Steps toward a nanobody for a ubiquitin-like domain from Streblomastix strix

The target is a ubiquitin-like domain-containing protein from Streblomastix strix, and the chosen site sets a mixed chemical problem. Much of it is greasy strand surface, which rewards close-fitting nonpolar side chains, but exposed backbone groups there also need polar partners, and a neighboring helix adds a tyrosine and a positively charged arginine. A binder has to bury the first without neglecting the others. No binder described here was made or tested: the structures and the binding effects are all computed predictions.

Target sequence: MKALNLGVKVNQRQTQFNLLVVQNMEVKYLRTRIAAQLDASPDQIYLTFQKKEVSDKNRDGQDNTLLDYNIRGNCWVQAQVVEAEGLKL

The starting binder was a nanobody, a single antibody domain that reads its target mainly through three loops, CDR1 to CDR3. Residues are numbered sequentially along each chain, not by an antibody scheme.

Starting binder sequence: QVQLQESGGGLVQAGGSLRLSCAASGSTSSIDAIGWYRQAPGKLRELVAAISSSGSTDYADSVKGRFTISRDNAKNTVYLQMNSLKAEDTAVYYCNALVIRPRRVYDYWGQGTQVTVSS

In silico complex, binder last:
């Protein structure tokens, strides 16, 4: 288990912050912690890394981890807060 | 349950050093990682240093080479050694503990300690 300093860029707010995570942390917990920082619900948080959507679960319904996306220390994920009525996935 | 208490903050001249302590009590064997965050007025809280239960460490680029995180397991205490302090290091510093369980992640926070670096 490795502790990581993960950067989060919030594109529509022109803000950024860093979070303590661990490499085997499930993506759903990262989403929840980002949502809490932004005073939003987790289902409002759209996450990408290297232009790829970061999803809570894979095709088989198994929980993804930060390691599954090769998310490492000193890197940045992008976050967008999406309004519920405007959500188009 | 985990309780955290920070200490060691204060006023220091630029170029100086301080050592912050984060004393943990309660269910301390369950802690998976401890981090030091800082928050300056009008800014978001930012992580500056982290240490895991396995002893792995990571740092923000802005403090790398100047700050060192370490722990003393016998005392359930994590330290932040801050050297070559700059005015931009002025902030309230918070200790955070992560406890990771199958259905939930718990965050525990201390009350913070003020670090002020005079130029």

In the starting model, binder residues A33, Y37, L47 and L98 packed on target L20, and L44 packed on target F17. D58 in CDR2 hydrogen-bonded to the backbone of target N5. In CDR3, I100 packed on target V22, V105 on target Y29, and D107 formed a salt bridge with target R33. Each step below was compared with the working design, meaning the best predicted binder so far, and a variant replaced it only if its predicted binding was better.

The first step joined two CDR2 substitutions, A50→E/S52→R. Versus the working design, this variant was probably the weaker binder, and it was dropped. A50 had lightly touched target L20 and S52 had packed on target A3; neither new side chain could be placed with confidence. Both substitutions put a large charged group where a small one had faced nonpolar residues, which may explain the loss, though the two effects cannot be separated.

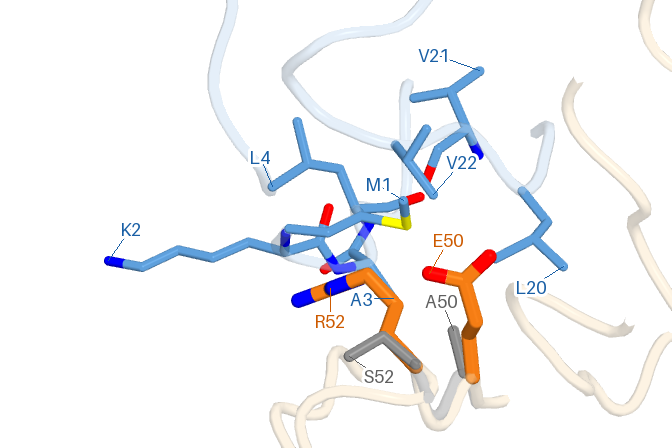
A50→E/S52→R laid onto the earlier design's pose, with old side chains gray, new ones orange, and target residues including M1, A3 and L20 blue. Each close-up shows one of several predicted models, with close polar atoms joined by dashes; the text follows the consensus of the predictions, so the two can differ.

Next came S54→L, also in CDR2. According to the structural model, it left binding to the target essentially unaffected, so the working design stood. Serine had only grazed target M1, and leucine did the same. The added nonpolar bulk apparently found nothing more to cover.

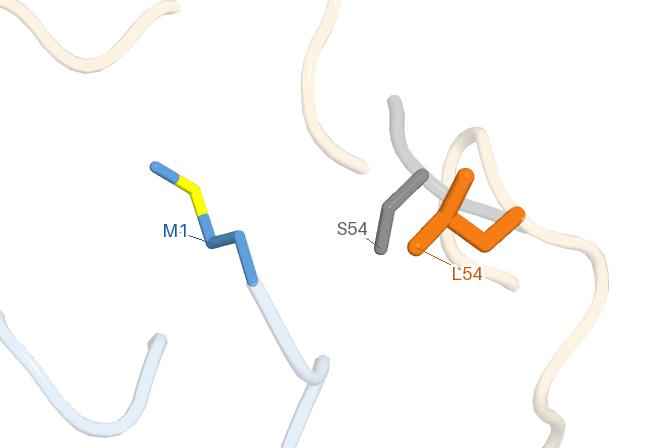
S54→L beside target M1.

The third step was D107→N, near the end of CDR3. Following it, predicted binding was reduced, and the aspartate was retained. D107 had paired with target R33 in a salt bridge, while the asparagine had no reliable placement. Asparagine is similar in size but uncharged, so in this design the lost charge pairing is a reasonable suspect.

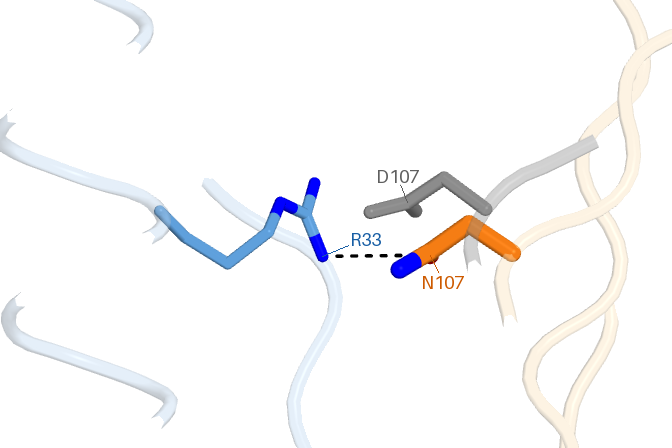
D107→N beside target R33.

S56→G/I100→F then changed CDR2 and CDR3 together. With this pair, the binder was predicted to grip the target worse, and neither substitution was kept. S56 had made slight contact with target K2 and A3, and I100 had packed on target V22. The model did not settle on positions for the replacements. The larger phenylalanine may have fitted poorly in isoleucine's place, but the glycine could also have contributed.

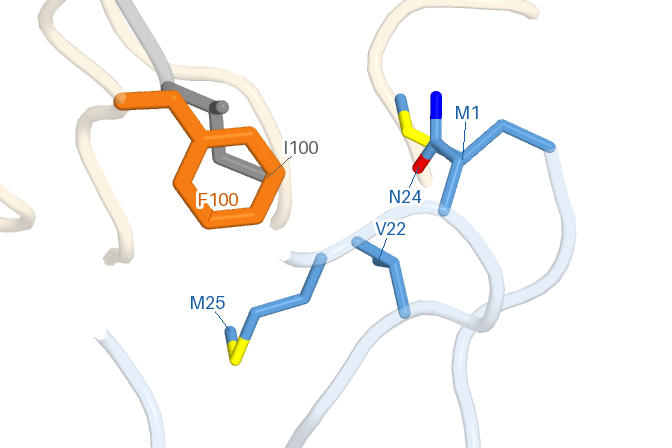
I100→F near target M1, V22, N24 and M25.

R101→K tested a CDR3 residue that had no lasting contact with the target. Versus the working design, the variant was probably an equally good binder, and it was not carried forward. Lysine made no lasting contact either, although L98 now packed on target M25. Since the swap kept the positive charge at a position away from the interface, a flat result is unsurprising.

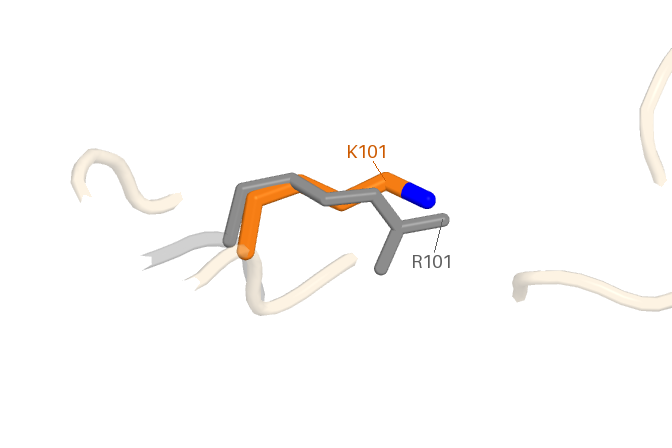
R101→K, with no target residue close enough to be drawn.

I51→F followed in CDR2. According to the structural model, it decreased binding to the target, and isoleucine stayed. I51 had only brushed target A3, and the phenylalanine could not be placed reliably. With no other substitution involved, the loss belongs to this one; the bulkier ring may have been hard to accommodate.

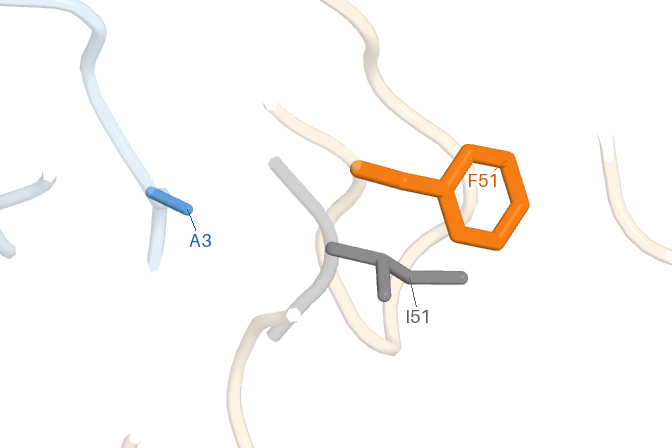
I51→F beside target A3.

A broader step combined I34→R in CDR1, S56→W and D58→H in CDR2, and L98→D in CDR3. Following I34→R/S56→W/D58→H/L98→D, predicted binding was greatly reduced, and the whole set was rejected. I34 had lightly touched target L20, L98 had packed on it, and D58 had held the backbone of target N5. None of the four new side chains had a dependable position. Placing charged groups at two sites facing a leucine is a likely part of the problem, but the step cannot apportion the damage.

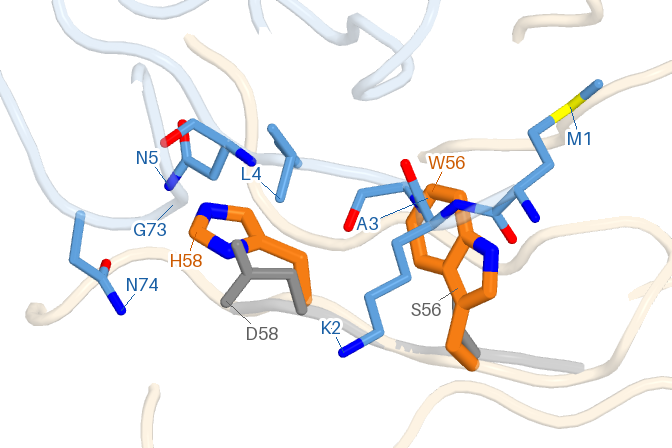
S56→W and D58→H laid onto the earlier design's pose, near target residues including K2, A3 and N5.

P102→L changed the middle of CDR3. With it, the binder was predicted to grip the target about the same, so the proline remained. P102 had only skimmed target Y29, and leucine made no steady contact. Nearby, R103 gained a salt bridge with target E26, yet that brought no clear predicted benefit. The contacts do not explain why.

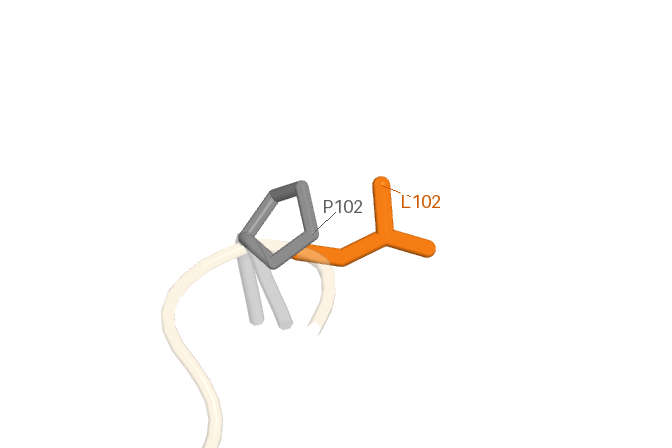
P102→L, with the old binder laid onto the new pose and no target residue close enough to be drawn.

The next step spread four substitutions over the three loops: D32→M/I51→V/S56→E/R103→L. Versus the working design, this variant was probably about as good a binder, and it was not adopted. M32 still packed on target M1, and V51 still grazed target A3. E56 now packed on target K2, an acid beside a base, while the backbone at L103 hydrogen-bonded to target Y29. These modest gains did not add up to a predicted improvement, and opposing effects within the set could be hidden.

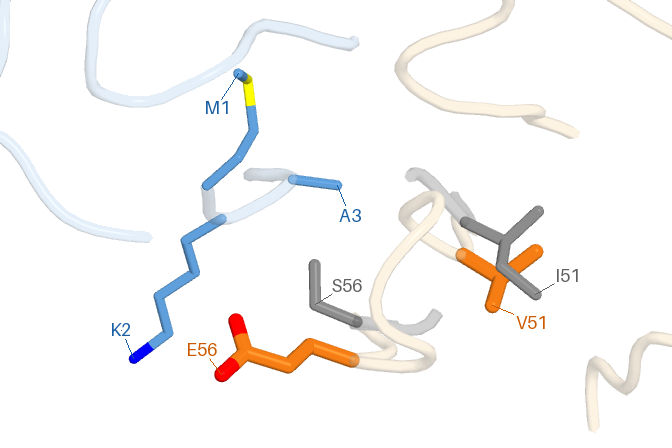
I51→V and S56→E near target M1, K2 and A3.

A50→L/D58→Q returned to CDR2. According to the structural model, the pair decreased binding to the target, and the working design stayed as it was. A50 had touched target L20 lightly, and D58 had held the backbone of target N5; neither replacement was placed with confidence. Leucine suits a greasy neighbor in polarity, so its size may have been the difficulty, but the loss of aspartate is an equally open explanation.

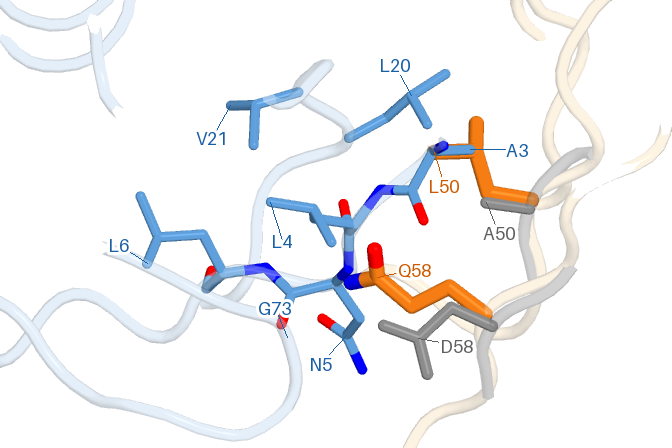
A50→L/D58→Q laid onto the earlier design's pose, near target residues including A3, N5 and L20.

The following step made one CDR1 substitution and three in CDR3: D32→T/L98→F/R101→V/V105→A. Following it, predicted binding was greatly enhanced, and all four became part of the working design. T32 packed on target V22 as well as M1. F98 packed on target M25 and R33, where L98 had packed on L20. V101 grazed target Y29, and A105 kept its predecessor's packing there. I100 moved its packing from target V22 to M25. The broad aromatic face of F98 may have helped on this mixed surface, but no single substitution can claim the gain.

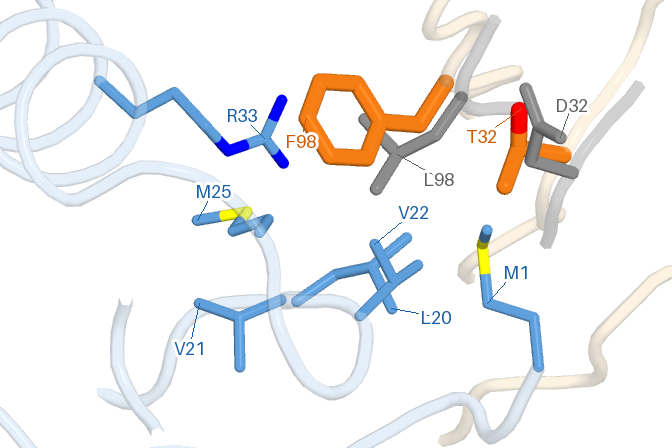
D32→T and L98→F near target residues including M1, L20, M25 and R33.

From that new design, A33→I/S52→W enlarged a residue in CDR1 and another in CDR2. With this pair, the binder was predicted to grip the target much worse, and both were discarded. A33 had packed on target L20, while S52 had hydrogen-bonded to the backbone of target M1 and packed on A3. The bulkier side chains had no convincing placement. Crowding is a plausible cause, along with the loss of serine's polar group, but the two substitutions were not tested apart.

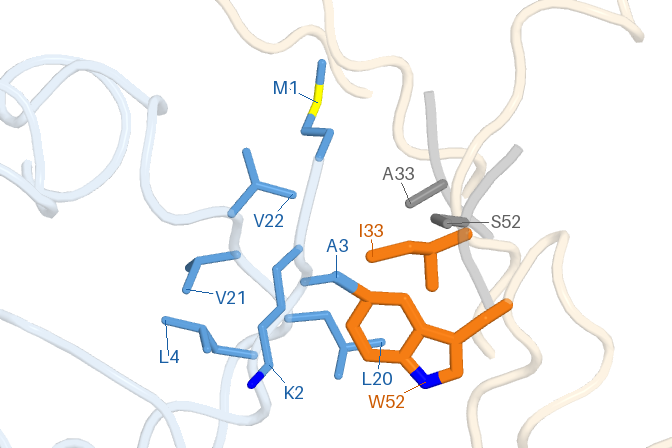
A33→I/S52→W near target residues including M1, A3 and L20.

V101→I/P102→G altered neighboring positions in CDR3. Versus the working design, this variant was probably the stronger binder, and both substitutions were carried forward. I101 made no lasting contact, while G102 lightly touched target M1 and N24. The binder's pose shifted: L44 gained packing on target L38, A50 on L20 and F98 on V21, while Y37 lost its hydrogen bond to the backbone of L20. Glycine may have given the loop freedom to settle differently, though the pair shares the credit.

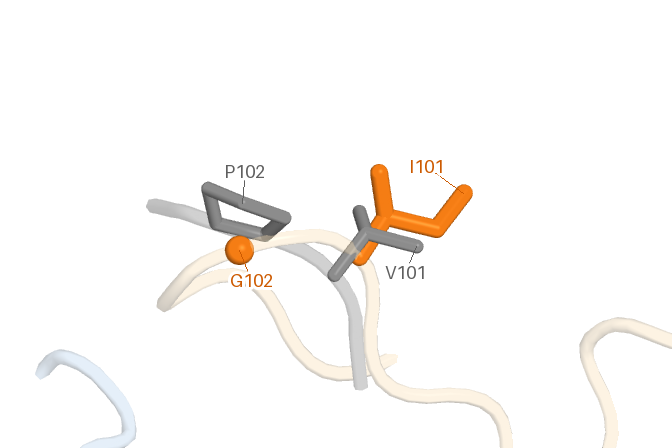
V101→I/P102→G, with the old binder laid onto the new pose and no target residue close enough to be drawn.

D107→E lengthened the acid facing target R33. According to the structural model, it greatly decreased binding to the target, so aspartate stayed. The salt bridge survived, but L44 lost its packing on target F17 and L38, and F98 lost its packing on R33. A33 and Y37 regained contacts with target L20 without rescuing the prediction. The extra length of glutamate may have disturbed the surrounding fit; keeping the charge was clearly not enough.

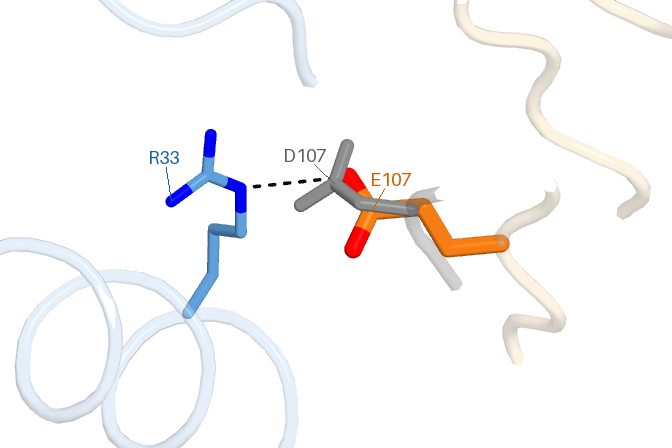
D107→E beside target R33.

D58→G/R103→S shortened side chains in CDR2 and CDR3. Following this pair, predicted binding was reduced, and neither was kept. D58 had by now only grazed target N5, and G58 had no steady contact. R103 had packed on target N24 and E26 and formed a salt bridge with E26. S103 kept a backbone hydrogen bond and added one from its side chain to E26, but could not replace the charge pairing. That loss may have mattered, with D58→G as a possible second cause.

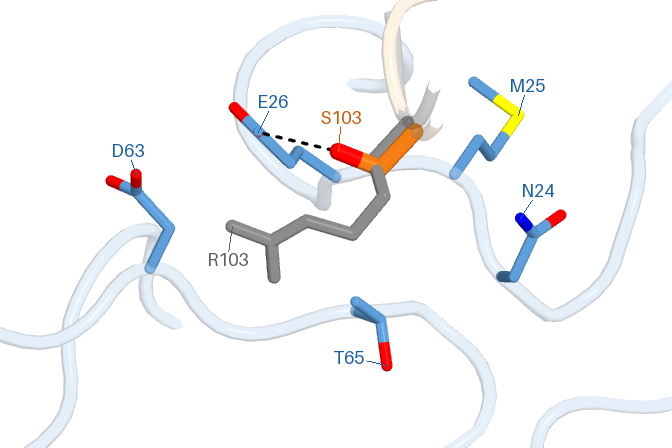
R103→S near target residues including N24, E26 and D63.

F98→I/R103→Y changed two CDR3 residues that contacted the target. With this pair, the binder was predicted to grip the target much worse, and the working design was unchanged. F98 had packed on target L20, V21 and R33, and R103 had paired with E26. The model gave no trustworthy position for either replacement. Isoleucine is smaller and lacks the aromatic ring, and tyrosine lacks the positive charge, so both may have contributed.

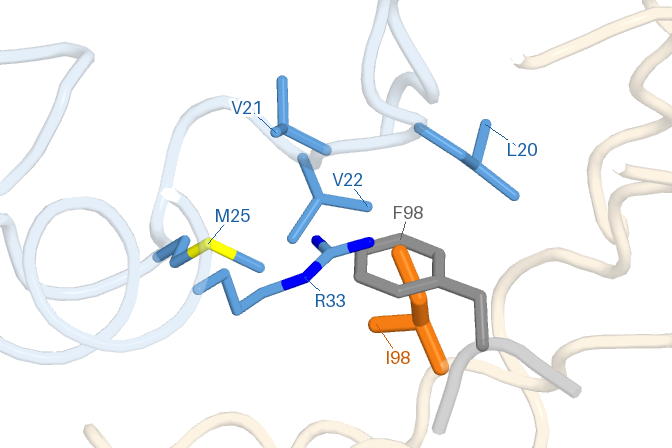
F98→I near target residues including L20, V21, M25 and R33.

D107→N was then tried again, now with different residues around it. Versus the working design, this variant was probably the stronger binder, and asparagine was carried forward. The salt bridge with target R33 gave way to light contact. W109 now packed on R33, F98 on target A3 and A105 on target Y29, although F98 no longer packed on R33. The same substitution had been predicted to weaken the starting binder, so its effect seems to depend on its surroundings. Here the new packing may have outweighed the lost charge pairing.

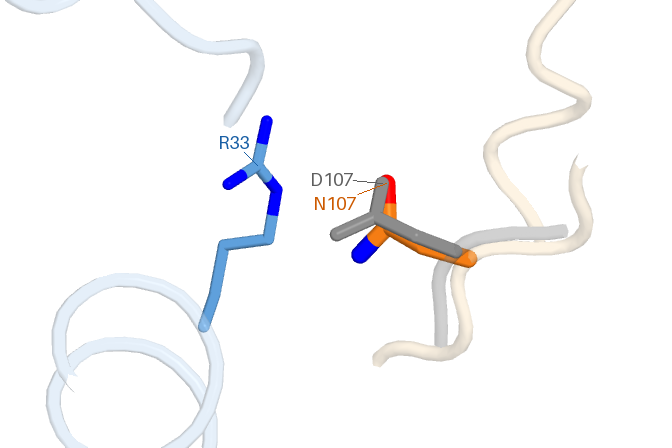
D107→N in the later working design, beside target R33.

The last step was S52→T, a small enlargement in CDR2. According to the structural model, it left binding to the target about the same, so serine was retained. S52 had no steady contact in this pose, and threonine only brushed target A3. One extra methyl group was apparently tolerated without adding a useful contact.

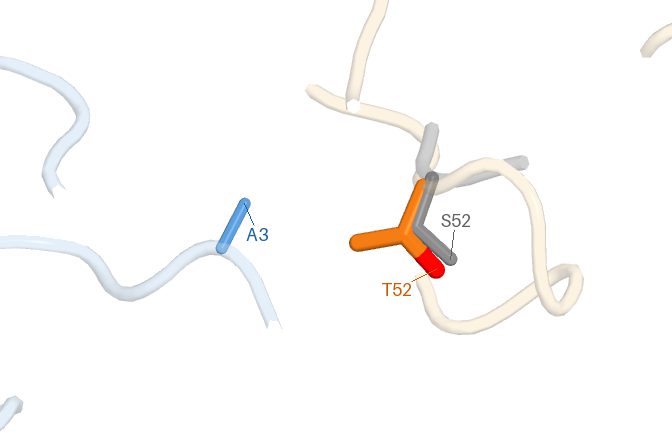
S52→T beside target A3.

The best predicted design was therefore the one reached with the second D107→N step. It carries D32→T, L98→F, R101→I, P102→G, V105→A and D107→N, and its predicted binding is far better than that of the starting binder.

Final binder sequence: QVQLQESGGGLVQAGGSLRLSCAASGSTSSITAIGWYRQAPGKLRELVAAISSSGSTDYADSVKGRFTISRDNAKNTVYLQMNSLKAEDTAVYYCNAFVIIGRRAYNYWGQGTQVTVSS

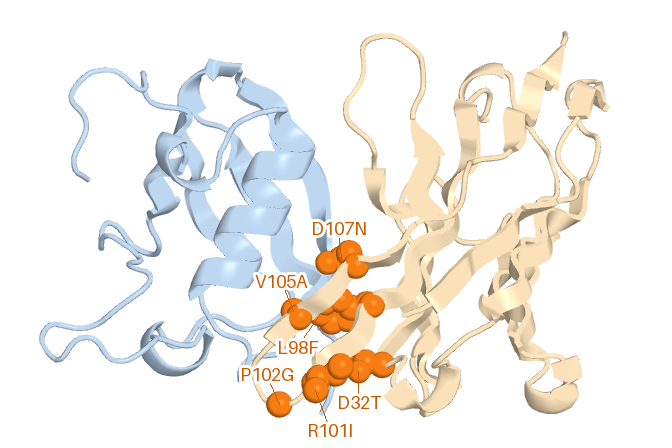
The whole final complex, with the target pale blue, the binder pale orange, and the side chains that differ from the start shown as orange spheres.

Taken together, the predictions favor a binder that covers the target's greasy strand surface with well-fitted nonpolar groups. In the final model, framework residues L44 and L47 pack on target F17, N18, L20 and L38, while F98 reaches A3, L20 and V21. Position 98 appears to want a large aromatic side chain: the steps that introduced aspartate or isoleucine there were both predicted to be far worse, though each included other substitutions. I100 covers target V22, and its one replacement, phenylalanine, came in a losing pair.

CDR2 seems to want compact side chains where it meets the target. At position 50, both glutamate and leucine appeared in weaker pairs, which favors alanine. At position 51, phenylalanine alone was unfavorable. At position 52, threonine was tolerated, while arginine and tryptophan came in losing pairs. Aspartate at position 58, which hydrogen-bonds to target N5 in the final model, is also worth keeping: histidine, glutamine and glycine all appeared in weaker variants, though never alone.

Toward the helix, the predictions favor a positive charge at position 103 to pair with target E26, although leucine there was tolerated in one mixed set. Glycine at 102 and alanine at 105 belong to the best design, but their separate contributions are unknown. Position 107 calls for the most care. Glutamate was predicted to be harmful, and asparagine helped only after the surrounding residues had changed. A salt bridge to target R33 is therefore not a goal in itself, and a substitution that fails in one design may deserve another trial once its neighbors are different.